The target is a bacterial response regulatory domain-containing protein.

Target sequence: MKKIETSCIIDDDPIFIYGTKRIMKEIDFCNDILVFNNGQDAMDGLNELTSQGKDLPSVIFLDLNMPIMNGWEFLEDFVQIPNNNREKVTVYIISSSVDPRDLERIKNYDVVNNYILKPLSPQDLEEVLESMI

Starting minibinder sequence: NPEEERLIREVYEYILRRVEALEEEEDERGEYAIVQEMLRVVEEAAARTQDPEFRRYLEIQIRQLRFLLRFLLVMIRRRAAQ

In silico complex, binder last:
Amino acid sequence: MKKIETSCIIDDDPIFIYGTKRIMKEIDFCNDILVFNNGQDAMDGLNELTSQGKDLPSVIFLDLNMPIMNGWEFLEDFVQIPNNNREKVTVYIISSSVDPRDLERIKNYDVVNNYILKPLSPQDLEEVLESMI
Amino acid sequence: NPEEERLIREVYEYILRRVEALEEEEDERGEYAIVQEMLRVVEEAAARTQDPEFRRYLEIQIRQLRFLLRFLLVMIRRRAAQ
Repeated sequence: MKKIETSCIIDDDPIFIYGTKRIMKEIDFCNDILVFNNGQDAMDGLNELTSQGKDLPSVIFLDLNMPIMNGWEFLEDFVQIPNNNREKVTVYIISSSVDPRDLERIKNYDVVNNYILKPLSPQDLEEVLESMI
Repeated sequence: NPEEERLIREVYEYILRRVEALEEEEDERGEYAIVQEMLRVVEEAAARTQDPEFRRYLEIQIRQLRFLLRFLLVMIRRRAAQ
């Protein structure tokens, strides 16, 4: 079975966070899960990992609609991390609805692999594993 | 409306703390029952609110909770068959 070392969830929705972690545990998706409830806390946490010489999570599930720093603002800051620190990171956009404008905008971010509609299913997570390992 | 958002968040925090405890104890039936309780609270809030944006937010939560209940039910049935 394929397995990721560390994944990250950036979302302020406690139902999504619990449901996703519960499913990740059931399918043995990863060894560790980082959770941030807004873009600023996420950037602070990722920068701390970089400053310590630690690997960033291989996959980030990013919600676009968050308080303090939204998902787009997070992406703009994230791509400023030097490429050699983030080159193994893939971002999946998680959204509650399909917006054609969002679909077009994500094409500007090479780090973003795909767009996934909430809720995140076991099948969605298995497809992520197949694409990464 | 900020007041409705604050109240539902307090409910979420309370219920999710209980659910996490049951999940750690591997009590899937208890977990299922508590998530059902959460769904009923959110459904009632969605039916009562006069704020259409908050109602849309709650409907998204309802969709997620219904999905989680189906997932948990599959896990409960799978374990009962072992």

Every structure and binding outcome described here comes from computation, not from experiment.

## Design 1: Arg66Lys

Arg66, on the binder's third helix, makes no lasting contact with the target and is exchanged for lysine. Predicted binding is essentially unchanged, so the starting design remains the running best. Lys66 is equally uninvolved, which probably explains why this charge-preserving edit is tolerated.

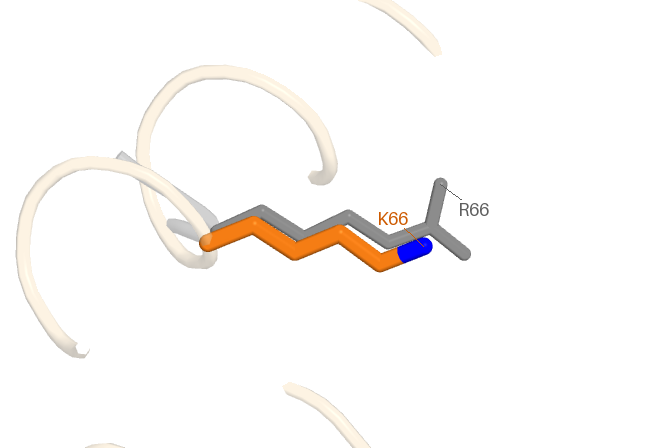
Arg66Lys, with the old side chain gray and the new one orange; target residues, blue in the close-ups, are too distant to appear here. Dashes in these pictures mark polar contacts in a single prediction; a bond that most other predictions lack is treated as absent in the text.

## Design 2: Glu20Ala

On the first helix, binder Glu20 rests against target Tyr18. Shortening it to alanine leaves the modelled interaction about as strong, and the edit is not kept. Ala20 no longer reaches the target, suggesting that the original contact contributes little.

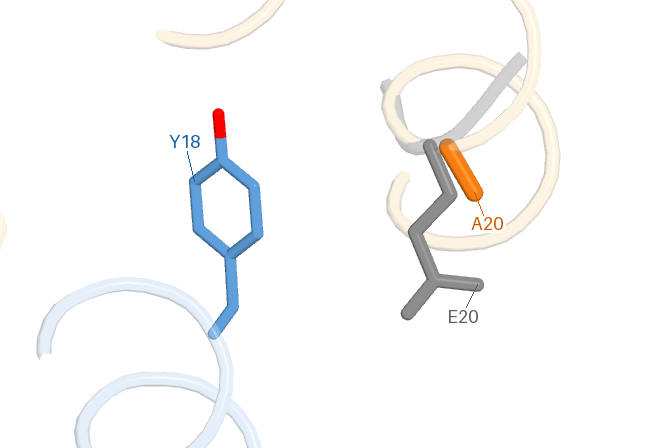
Glu20Ala beside target Tyr18.

## Design 3: Ile60Gln and Leu72Val

Both edits fall on the third helix, where Ile60 meets target Ser96 and Leu72 meets target Arg22. Together they make little difference to predicted binding, and neither is retained. Gln60 still touches Ser96, while the shorter Val72 loses Arg22 and binder Arg79 loses its salt bridge to target Glu26. These two contacts appear dispensable here.

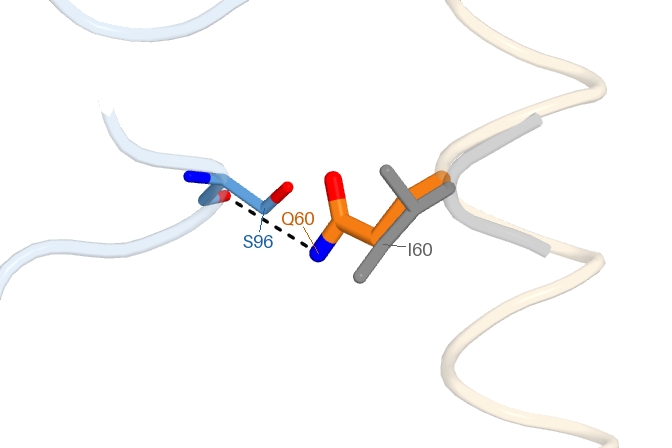
Ile60Gln beside target Ser96.

## Design 4: Leu65Tyr and Phe67Tyr

Tyrosines replace two third-helix residues: Leu65, which contacts target Ile15, and Phe67, which lies against target Pro119, Ser121 and Pro122. The pair is predicted to weaken binding greatly and is discarded. Both tyrosines keep those partners, but binder Tyr12 loses target Ile15 and binder Glu20 loses target Tyr18. Added bulk and hydroxyl groups may suit these largely nonpolar surfaces poorly, though neither edit can be blamed alone.

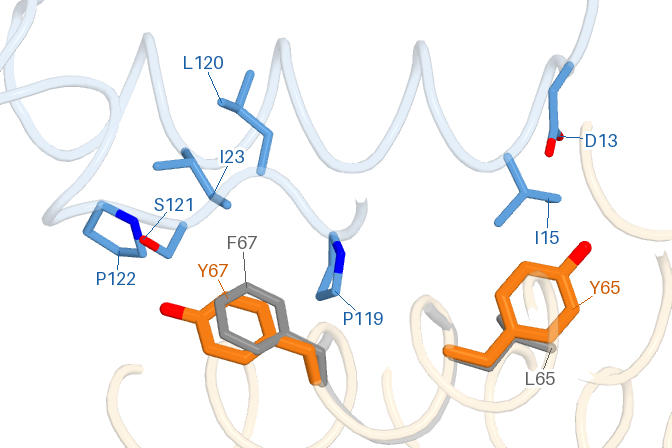
Leu65Tyr and Phe67Tyr among target residues including Ile15, Pro119, Ser121 and Pro122.

## Design 5: Phe67Glu and Phe71Leu

Binder Phe67 and Phe71 lie a turn apart and share target Pro122, with Phe71 also covering target Arg22, Ile23 and Glu26. With both rings replaced, predicted binding is weaker, and the running best stands. Glu67 only grazes target residues 120 to 122, and Leu71 loses Pro122. Reduced nonpolar coverage of the prolines is a plausible cause, which new contacts elsewhere apparently fail to offset.

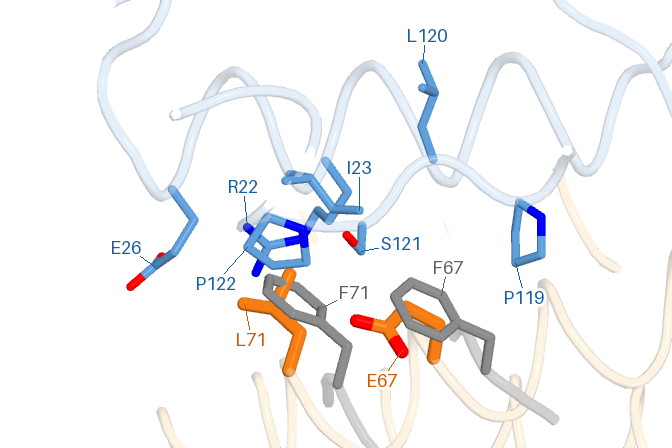
Phe67Glu and Phe71Leu with target Arg22, Ile23, Glu26 and Pro119 through Pro122.

## Design 6: Val35Leu

Val35, on the binder's second helix, has no consistent target partner. Lengthening it to leucine is predicted to boost binding, and this design becomes the running best. Leu35 just reaches target Tyr18, while binder Gln64 loses contact with target Ile15. The longer side chain may fill space beside the tyrosine ring, although so light a contact is only a partial explanation.

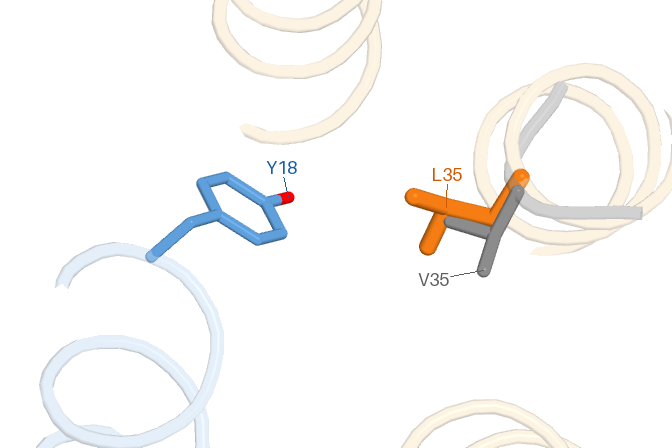
Val35Leu near target Tyr18.

## Design 7: Glu23Lys and Leu72Ala

Binder Glu23, on the first helix, forms a salt bridge with target Lys25, and both it and binder Leu72 touch target Arg22. The modelled interaction gets much weaker with these edits, so both are dropped. Neither new residue holds a target contact, and the bridge from binder Arg79 to target Glu26 disappears. Placing lysine near two positive target residues probably causes repulsion, though the truncation at position 72 may also contribute.

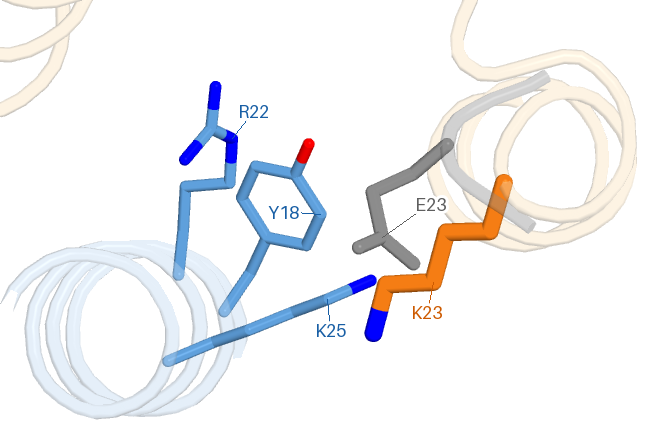
Glu23Lys with target Tyr18, Arg22 and Lys25.

## Design 8: Val11Thr

Threonine replaces Val11, a first-helix residue that does not engage the target. Predicted binding stays about level, leaving design 6 as the running best. Thr11 makes no contact either, so its similar shape and added hydroxyl seem to matter little to the interface.

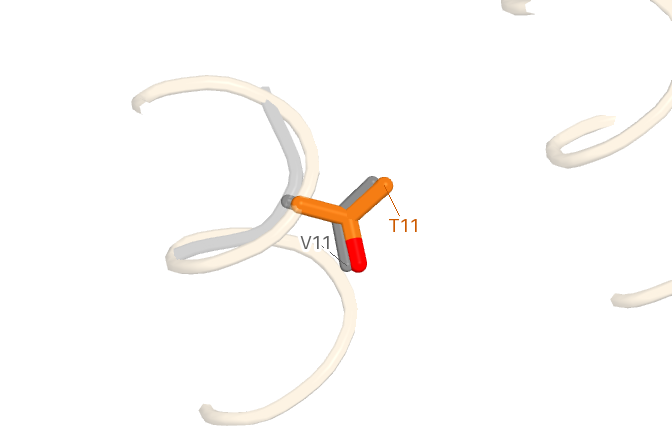
Val11Thr, with no target residue near enough to show.

## Design 9: Leu16Asp and Ile60Leu

Leu16 on the first helix sits against target Pro14 and Tyr18, while Ile60 on the third touches target Ser96. Editing both is predicted to strengthen binding, and they join Leu35 in a new running best.

Leu60 reaches target Lys118 as well as Ser96, whereas Asp16 only brushes Pro14. The first helix also changes partners: binder Ile15 meets target Ile15, binder Val19 moves from Tyr18 to Pro14, binder Leu22 takes up Tyr18, and binder Tyr12 disengages. The gain could come from this repacking, from leucine's different branching at position 60, or from both.

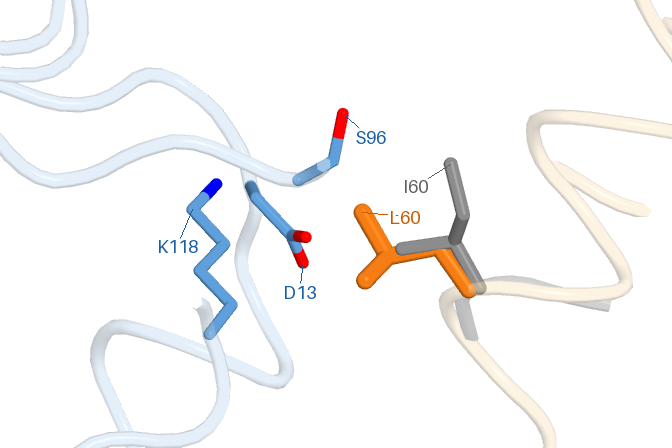
Ile60Leu with target Asp13, Ser96 and Lys118.

## Design 10: Ala21Val

Binder Ala21, which has no regular contact with the target, becomes valine. Predicted binding is far weaker, and alanine stays. Val21 finds no partner, but the first-helix contacts gained in design 9 vanish and binder Val19 returns to target Tyr18. Valine is bulkier and less favorable in helices, so it may disturb how this helix is seated.

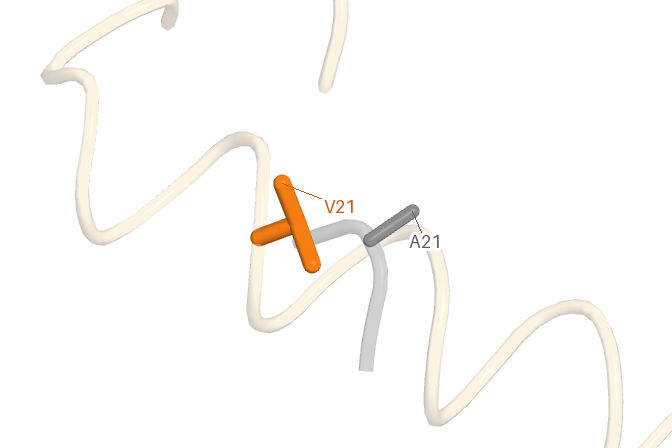
Ala21Val, with the old binder overlaid on the new pose and no target residue close enough to draw.

## Design 11: Glu23Tyr

In the running best, binder Glu23 only skims target Tyr18 and Lys21. A tyrosine here is predicted to diminish binding sharply and is not adopted. Tyr23 lies against target Arg22 and Lys25, but binder Val19 and Leu22 lose target Pro14 and Tyr18, respectively. As in design 7, removing a negative charge near this basic patch may be costly.

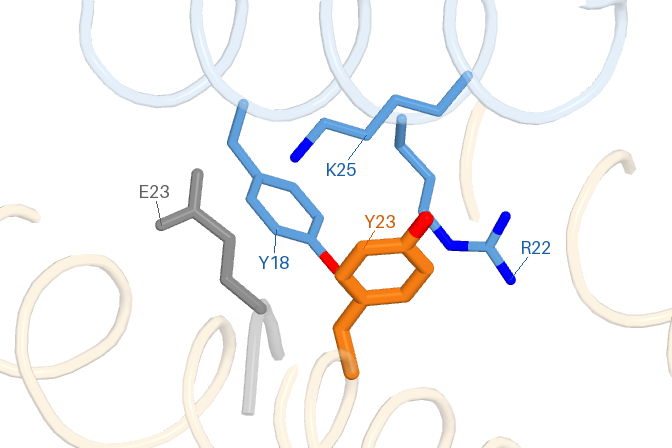
Glu23Tyr with target Tyr18, Arg22 and Lys25, the old binder overlaid on the new pose.

## Design 12: Glu26Lys

This edit reverses the charge of the binder's own Glu26, a loop residue without a stable target contact. The modelled interaction gets much weaker, so glutamate is retained. Lys26 also lacks a partner, while binder Val19 shifts back to target Tyr18 and binder Glu23 regains its bridge to target Lys25. These contacts do not readily explain the loss; longer-range repulsion from the target's basic residues is one possibility.

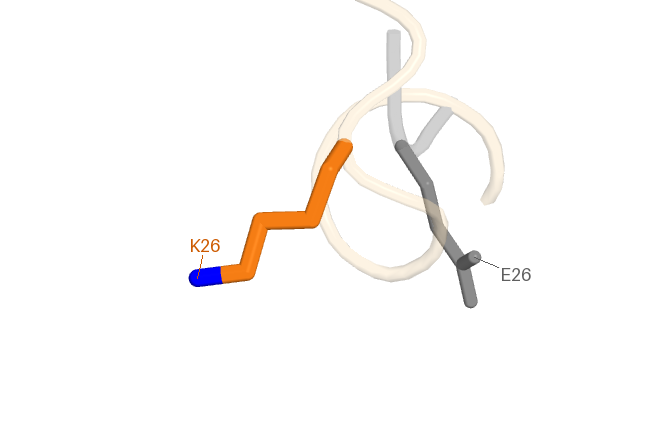
Binder edit Glu26Lys, with no target residue within drawing range.

## Design 13: Leu22Ile

Leu22, the first-helix residue now against target Tyr18, is exchanged for its isomer. There is no appreciable change in predicted binding, and the running best keeps leucine. Ile22 preserves the contact, suggesting that either aliphatic shape can serve the ring.

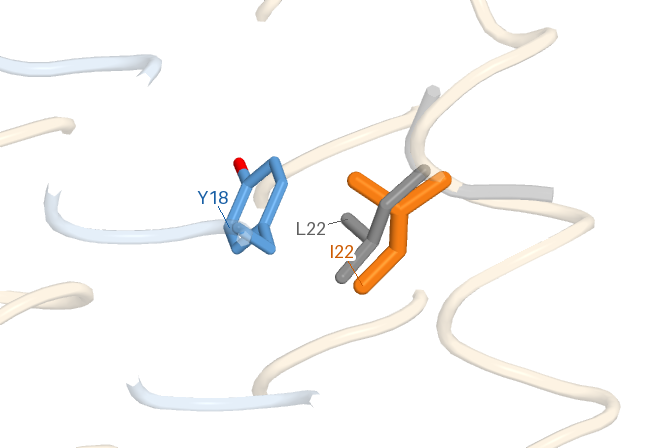
Leu22Ile against target Tyr18.

## Design 14: Leu22Phe and Phe71Leu

Binder Leu22, beside target Tyr18, gains a ring, while binder Phe71, against target Ile23, Glu26 and Pro122, loses one. The combination is predicted to weaken binding and is set aside. Phe22 keeps Tyr18, but Leu71 misses Glu26, and binder Phe67 loses Ile23. Together with design 5, this suggests that position 71 prefers the larger aromatic residue, although Phe71Leu is never tested alone.

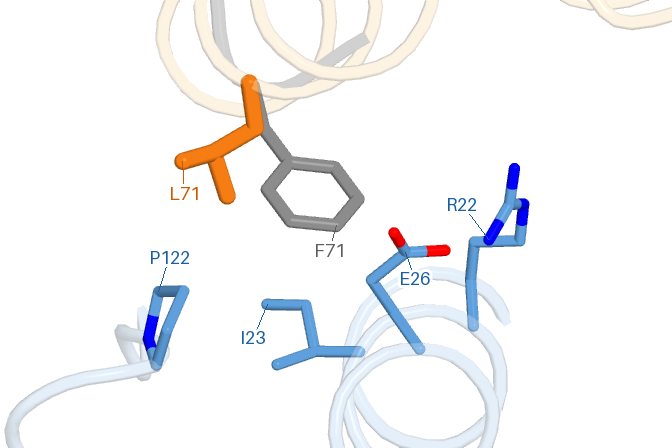
Phe71Leu with target Arg22, Ile23, Glu26 and Pro122.

## Design 15: Asp16Leu and Gln64Leu

Binder Asp16, lightly touching target Pro14, reverts to leucine. Leucine also replaces third-helix Gln64, which hydrogen-bonds to target Asp13 and contacts target Ile15 and Phe16. Predicted binding is weaker, and neither edit is carried forward. Leu64 adds target Pro119 but cannot form the hydrogen bond, and the first helix largely resumes its starting contacts. Either change could account for the decline.

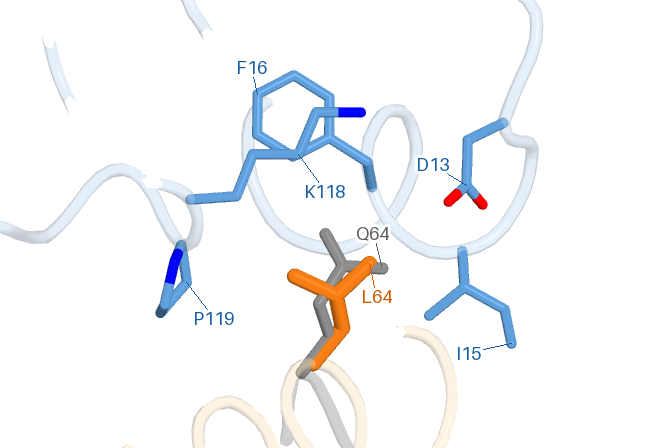
Gln64Leu with target Asp13, Ile15, Phe16, Lys118 and Pro119.

## Design 16: Ile15Met and Leu35Met

Methionines replace binder Ile15, which meets target Ile15, and binder Leu35, at the edge of target Tyr18. These edits are predicted to diminish binding greatly and are not kept. Met35 contacts Tyr18 more fully, but Met15 leaves the target, binder Met38 loses target Ile15, and binder Leu22 loses Tyr18. Flexible side chains may support this nonpolar cluster less well than branched ones, though the two effects cannot be separated.

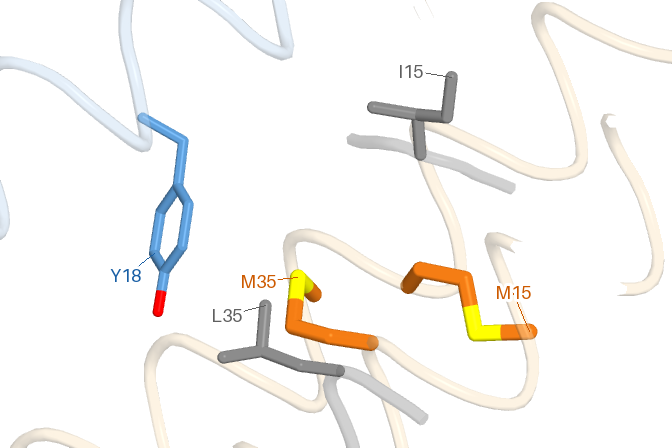
Ile15Met and Leu35Met with target Tyr18, the old binder overlaid on the new pose.

## The final design and the target's preferences

Design 9 is the best overall. It carries Leu16Asp, Val35Leu and Ile60Leu, its interface is confidently modelled, and its predicted binding is far stronger than that of the starting design.

Final sequence: NPEEERLIREVYEYIDRRVEALEEEEDERGEYAILQEMLRVVEEAAARTQDPEFRRYLELQIRQLRFLLRFLLVMIRRRAAQ

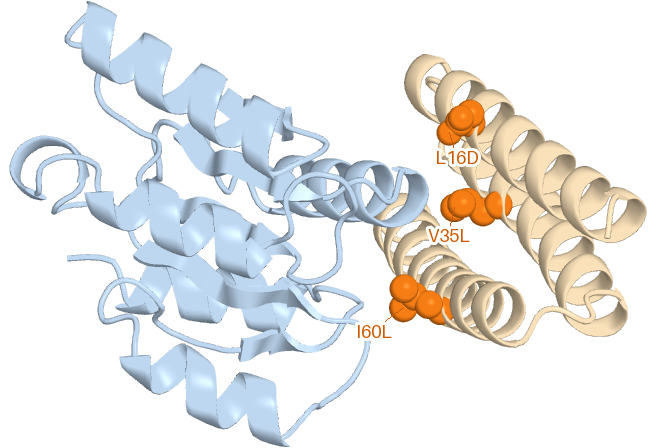
The final complex, with the target pale blue, the binder pale orange and side chains that differ from the start as orange spheres.

The predictions favor nonpolar coverage of target Pro14, Ile15 and Tyr18, supplied by binder Ile15, Val19, Leu22, Met38, Leu65 and Leu68, with leucine preferred to valine at position 35. They also favor phenylalanines at binder positions 67 and 71, over target Ile23 and Pro122, and the combination of binder Asp16 and Leu60.

Polar partners complete the modelled interface. Binder Gln61 and Gln64 hydrogen-bond to target Asp13, and binder Arg63 to the backbone of target Ser96. Binder Glu28 and Glu31 pair with target Arg22, and binder Arg79 with target Glu26. Most of these are never edited, so their individual value is untested.

The predictions argue against replacing the binder's glutamates at 23 and 26, and against valine at 21, paired tyrosines at 65 and 67, or paired methionines at 15 and 35. Even positions that never touch the target need care, because their shape or charge can alter the modelled contacts elsewhere.